A phenylalanine in a loop marks the binding site on the target, the Clp R domain-containing protein from Mycobacterium. The site runs along that loop and across the neighboring helices, and the binder is a 66-residue minibinder. All structures, and all gains, losses and ties described here, are computational estimates rather than measurements.

Target sequence: MLSSDGITSRDLAWALTQLGSAAKRALRRAHDEAYHRQNDHISSLHLLLALMAERSDPVVRALQSRTNGLSALTAAVEEAQGPQRTPRFIHLVYAPNAKSIVFHAARRSKAVGSTDTTPAHMWWALSRHPHSRAGALLFHFDQLDYVERLTQKPF

Starting binder: MDAPVAFVEREFAGDDNVTPFELRELSDDVAAVLARDPNGTILFYFLKDEDSDDFYFLGFEPEDDD

The two are predicted to dock like this:
């Protein structure tokens, strides 16, 4: 059961300490995407967009090679997040699914013996949240099972 | 003075009645500023770049109550 009330602030704090360099870049970008759209939360969609922005990532490269294409998925994610807006300071909290994705990416990292959380662990965690907005879009574009298969083994 | 605490004071202390009271270094490159508002404690998260003195604000959340 993936519960919206299962991830505490202590869990998120721990998960943040586990981030490797590439995962940190992804999280900073996810914050920037939310900020520049005046979104209320850092959501699974912001995480997905941030992960897709790293063109050298093996999962991103694999997605680019499929017939459904990365550009269609990117356009759908950007449309779902809404338009760019003049930034102002607003409440930017982590949505429950975004916290869960970050936490479970860190848990995955430890389960597979990694030193730190990588984008591959975050992609795996996304694939394990089919009811999140990001998971639903990946499913809509027939990428959800593919991402899970790609990330079953450590890169 | 700590840049993360100064950020919270600058961006939140005015109309929000947010008063930072602790900088907690969670790891070499992750920190939280704890602050009080009328509703309780808030955690403000920051990434520190190991190769520079830059901090990057990641967002905030209320501290969980039991």
């Amino acid at each position: 059961m993936l519960s919206s009330d299962g991830i505490t602030s202590r869990d998120l704090a721990w998960a943040l300490t586990q981030l490797g360099s590439a995962a940190k870049r992804a999280l900073r970008r996810a914050h920037d995407e939310a900020y520049h759209r005046q979104n209320d939360h850092i959501s699974s969609l912001h995480l997905l967009l941030a992960l897709m922005a790293e063109r050298s990532d093996p999962v991103v490269r694999a997605l680019q090679s499929r017939t459904n294409g990365l550009s269609a998925l990117t356009a759908a994610v950007e449309e779902a997040q809404g338009p760019q807006r003049t930034p102002r300071f607003i409440h930017l909290v982590y949505a429950p699914n975004a916290k869960s994705i970050v936490f479970h990416a860190a848990r995955r990292s430890k389960a597979v013996g990694s030193t730190d959380t990588t984008p591959a662990h975050m992609w795996w965690a996304l694939s394990r949240h089919p009811h999140s907005r990001a998971g639903a879009l990946l499913f809509h574009f027939d990428q959800l099972d593919y991402v899970e298969r790609l990330t079953q083994k450590p890169f | 003075m700590d840049a993360p605490v100064a950020f919270v004071e600058r961006e939140f202390a005015g109309d929000d009645n947010v008063t930072p009271f602790e900088l907690r270094e969670l790891s070499d490159d992750v920190a939280a500023v704890l602050a009080r508002d009328p509703n309780g404690t808030i955690l403000f998260y920051f990434l520190k770049d190991e190769d520079s003195d830059d901090f990057y604000f990641l967002g905030f959340e209320p501290e969980d109550d039991d």

Initially, binder E11 and F12 rest against that phenylalanine, target F89. Binder L58 and F60 hydrogen-bond through their backbones to target Y94 and L92, while binder L26, V30 and Y45 cover a helical patch formed by target L12, A13, L16 and T17. Each mutant carries substitutions in the binder and is compared with the reference, the best design up to that point.

The L58S+D64Q mutant is predicted to be neutral for binding. S58 gives up the leucine's packing on target L27 and R28, but keeps the backbone bond to Y94 and adds another hydrogen bond to that residue. Q64 leaves target T8, stays bonded to S9 and reaches K99. New polar contacts may offset the lost packing. The starting design remains the reference.

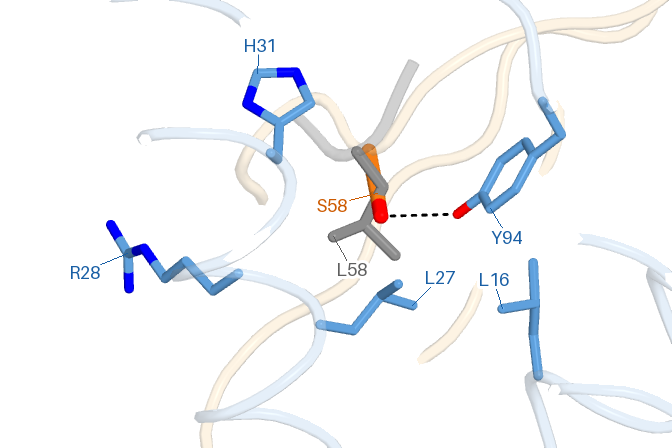
L58S with target L16, L27, R28, H31 and Y94; in close-ups the old side chain is gray, the new one orange and target residues blue. In every panel, a dashed line is a polar contact in that particular model; the text counts only contacts that most of the models share.

The V30F+D64E mutant's predicted engagement with the target fades. In the reference, V30 lies against target L16 and T17, and D64 contacts T8 and S9. Both replacements are larger and could crowd these sites, but the mutant cannot be placed reliably, so the cause is unresolved.

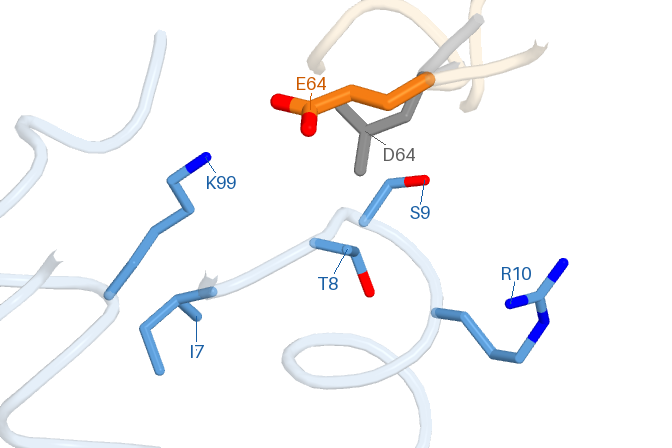
D64E with target I7, T8, S9, R10 and K99.

With F12L+L26A, the binder's modelled hold loosens sharply. The substitutions remove the aromatic ring that meets target F89 and shorten the side chain covering target A13. No dependable binding geometry emerges. Shrinking two nonpolar contacts at once plausibly buries too little surface, although their separate costs are unknown.

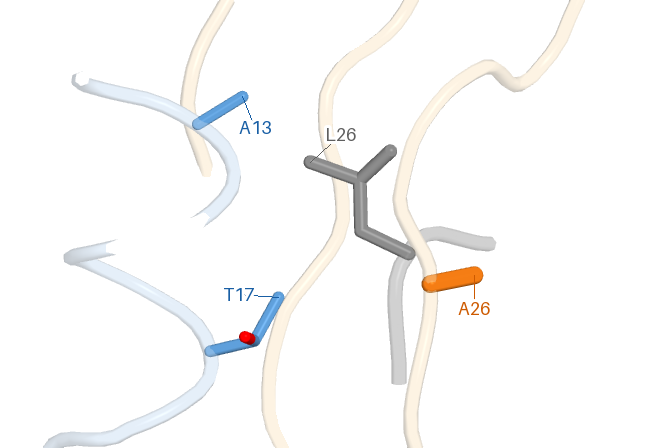
L26A with target A13 and T17.

V30L+G59Y is predicted to be strongly unfavorable, and its placement on the target is uncertain. Binder G59 only grazes target H31 and L92, but lies between two residues that bond to the target's backbone loop region. A tyrosine there might obstruct close approach, while leucine at 30 may fit target L16 and T17 differently from valine.

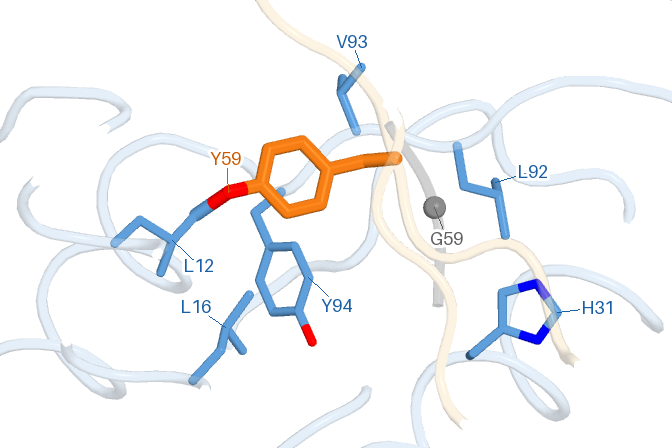
G59Y with target L12, L16, H31, L92, V93 and Y94.

Computed engagement intensifies in the M1S mutant, which becomes the reference. Neither methionine nor serine at the binder's N-terminus makes a persistent contact with the target, so the contacts do not explain this gain.

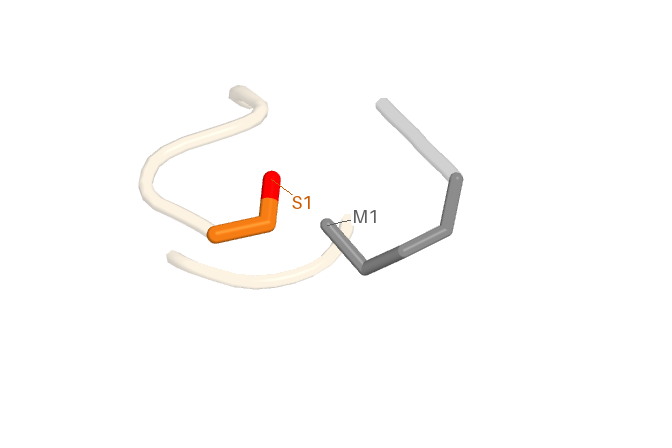
M1S, with the old binder laid onto the new pose and no target residue close enough to draw.

With F60L+E61D, the predicted hold tightens greatly. F60 lies against target H91 and L92, with a backbone bond to L92. L60 lies against H91 and V93 and bonds backbone to backbone with both L92 and Y94. D61 preserves the glutamate's contacts with target S9 and L12 and its salt bridge to K99, and now also packs against that lysine. A bridge from binder D66 to target R10 disappears. The smaller side chains may let the strand settle closer to the target, though neither is tested alone. Both are carried forward.

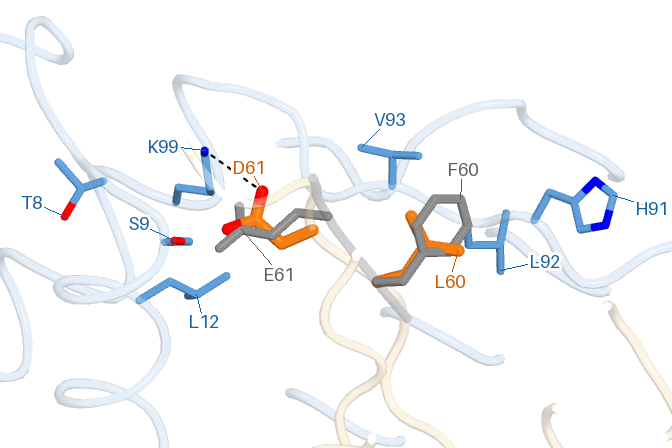
F60L and E61D with target T8, S9, L12, H91, L92, V93 and K99.

D15R+V30I is favorable for predicted binding. D15 has no lasting target contact, whereas R15 hydrogen-bonds to the backbone of target F89, despite bringing its positive charge near target R88. I30 stays on target L16, as valine does, and binder Y45 loses its bond to the target S9 backbone. The arginine's reach and the isoleucine's extra nonpolar surface could each contribute. This mutant becomes the reference.

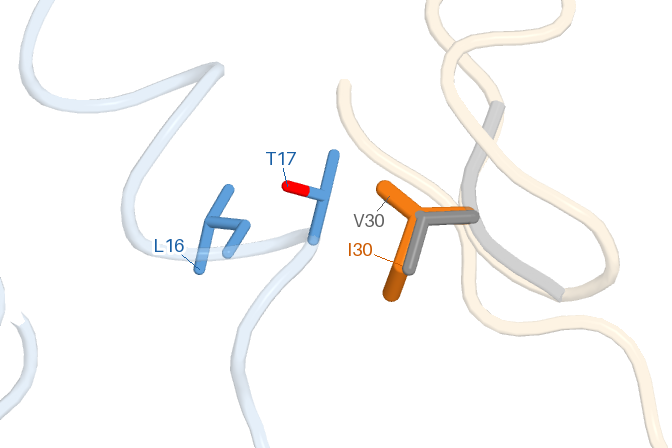
V30I with target L16 and T17.

The F12V+L58V mutant is expected to engage the target less well. In the reference, F12 spans target F89, I90 and H91; valine holds none of them. V58 retains the backbone bond to target Y94 but no longer covers L27 and R28. Binder D16 and S27 also lose contact with target H91 and T17, respectively, although the D66 bridge to target R10 returns. Since losing the packing at 58 is tolerated in L58S+D64Q, position 12 is the likelier cause.

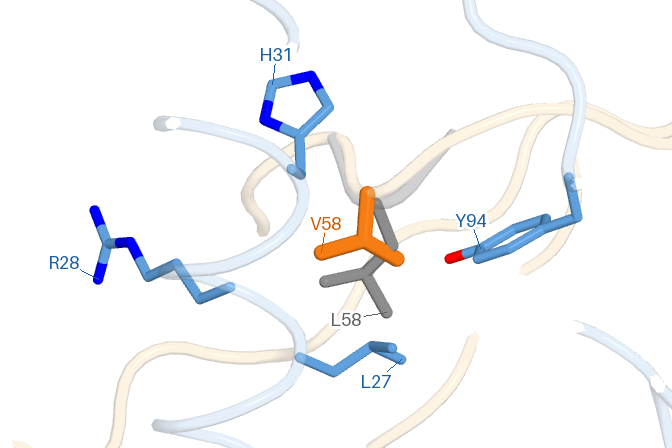
L58V with target L27, R28, H31 and Y94.

With F12Y+L26V, the modelled hold slackens. Y12 keeps an aromatic ring yet makes no stable target contact, and V26 only brushes target A13 and T17, where leucine rests on A13. Binder D16 leaves target H91 and binder Y45 leaves target L12, while binder D29 gains packing on target K24. The added hydroxyl may suit the loop poorly, and valine may be too short for the helix.

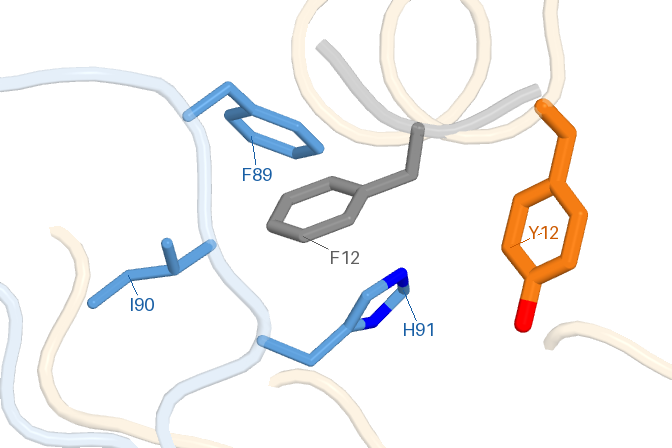
F12Y with target F89, I90 and H91.

D2K+P62F has a neutral predicted effect. Position 2 makes no sustained target contact with either charge. F62 settles on target V93, which proline scarcely reaches, but binder F12 loses its contact with target H91. One contact may simply be traded for another, and the reference is kept.

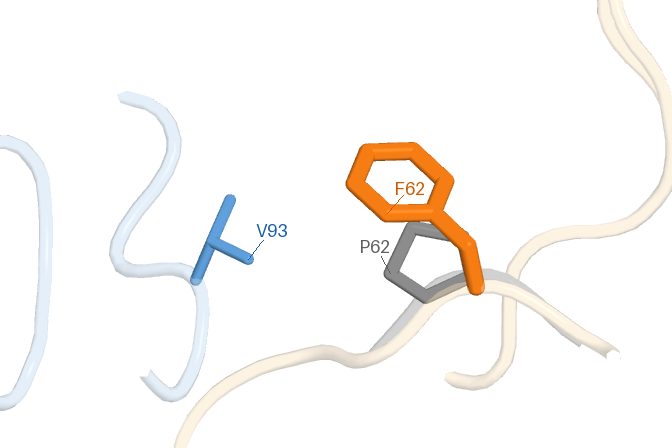
P62F with target V93.

Predicted engagement falls steeply for S27Y+G59I, and the complex has no well-defined arrangement. In the reference, the small S27 sits against target T17, and G59 lightly touches target H31, I42, L92 and Y94. Either bulky replacement could clash. Both mutants that add a side chain at 59 fare very poorly, suggesting limited room, but each also carries a second substitution.

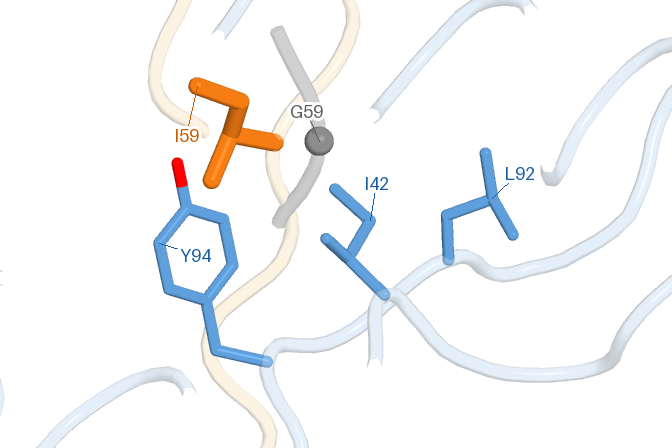
G59I with target I42, L92 and Y94.

With F12E+D29E, the computed hold weakens. E12 exchanges the phenylalanine's broad packing on target F89, I90 and H91 for a hydrogen bond to H91, and binder D16 loses its contact with that histidine. E29 keeps the aspartate's salt bridge to target K24 and adds packing against it. The loss therefore probably arises at 12, where a carboxylate is a poor stand-in for a nonpolar ring.

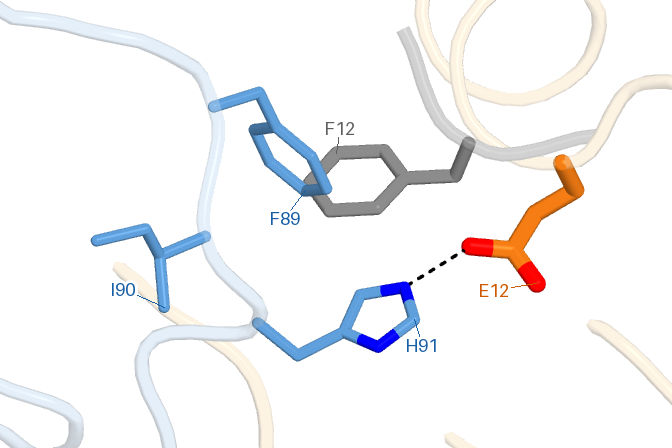
F12E with target F89, I90 and H91.

D16L is predicted to be unfavorable for binding. The aspartate lies against target H91, whereas leucine finds no regular partner on the target. This single substitution shows that the position matters in the model, perhaps because a short polar side chain suits the histidine or supports the shape of the binder's loop.

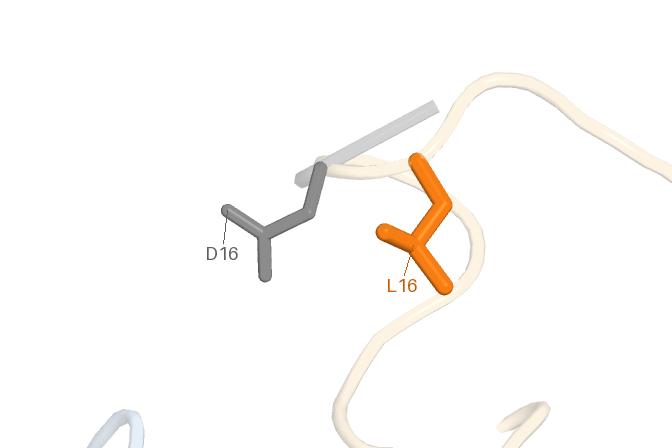
D16L, with the old binder laid onto the new pose and no target residue close enough to draw.

The E11D+D61E mutant's expected engagement drops markedly. D11, one methylene shorter than glutamate, no longer reaches target F89. E61 keeps the salt bridge to target K99 and the contact with L12, but packs on S9 in place of the lysine. Binder Y45 regains its bond to the target S9 backbone. Both charges are conserved, so side-chain length appears to matter, at one position or both.

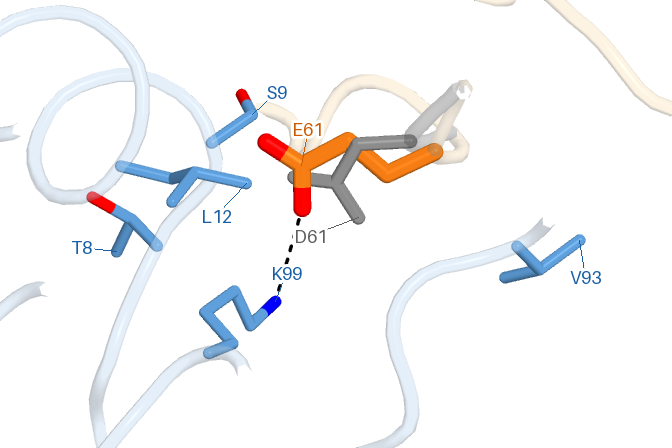
D61E with target T8, S9, L12, V93 and K99.

With D16P+D64H, the predicted hold loosens. P16 loses the contact with target H91, as leucine does. H64 abandons the aspartate's packing on target T8 and its hydrogen bonds with S9, and the restored bond from binder Y45 to the S9 backbone apparently does not compensate. Both substitutions remove contacts, so either may be responsible.

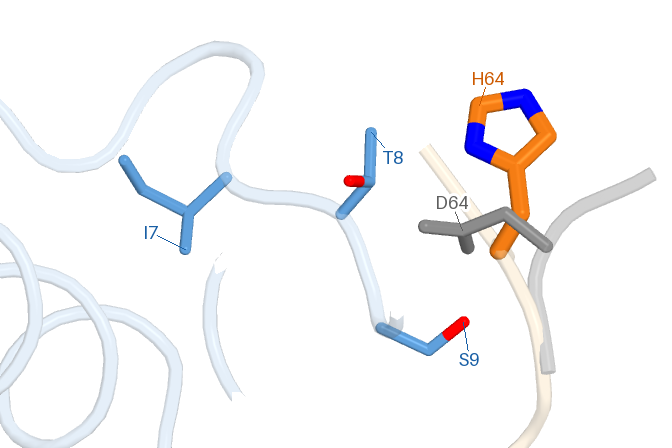
D64H with target I7, T8 and S9.

E11T+Y45K is computed to be highly unfavorable and yields no trustworthy model of the complex. In the reference, E11 meets target F89 and Y45 covers target L12, A13 and L16. Threonine may be too short, as aspartate appears to be, and lysine would bring a charge to a nonpolar patch.

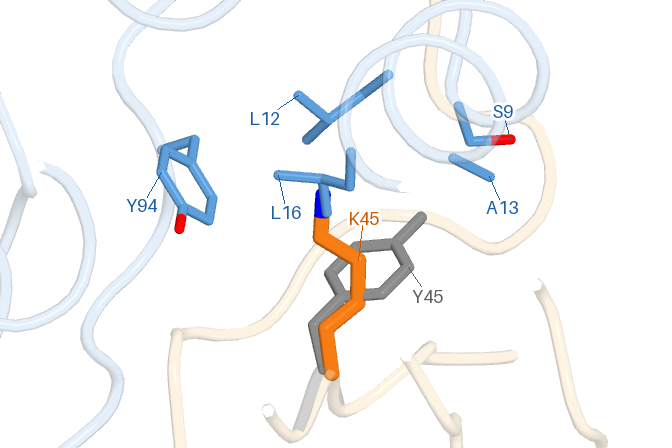
Y45K, with the mutant laid onto the earlier design's pose, beside target S9, L12, A13, L16 and Y94.

The best design overall is M1S+D15R+V30I+F60L+E61D. It is predicted to bind far better than the starting design, and its interface is modelled with confidence.

Final binder: SDAPVAFVEREFAGRDNVTPFELRELSDDIAAVLARDPNGTILFYFLKDEDSDDFYFLGLDPEDDD

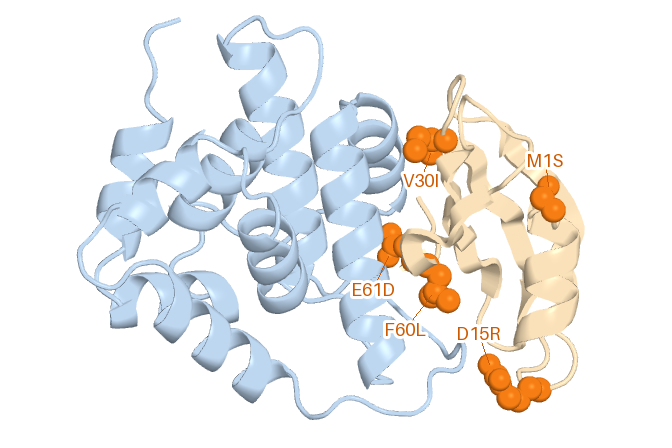
The whole final complex, with the target pale blue, the binder pale orange and side chains that differ from the start as orange spheres.

The predictions favor a binder whose strand bonds to the backbone of target L92 and Y94, with glycine at 59, leucine at 60 and aspartate at 61 to meet target K99. At the target's F89–H91 loop, they favor binder E11, F12, R15 and D16. On the nonpolar helical patch, they favor binder L26, I30 and Y45, with a small residue at 27. An acid at binder 29 pairs with target K24, and position 64 suits a side chain that preserves the bonds to target S9. Positions 2, 58 and 62 appear more tolerant.

Most of these preferences are inferred from paired substitutions. With that limit, the predictions argue against replacing binder F12 or D16, shortening 11 or 26, adding bulk at 27 or 59, and placing an aromatic ring at 30 or a charge at 45.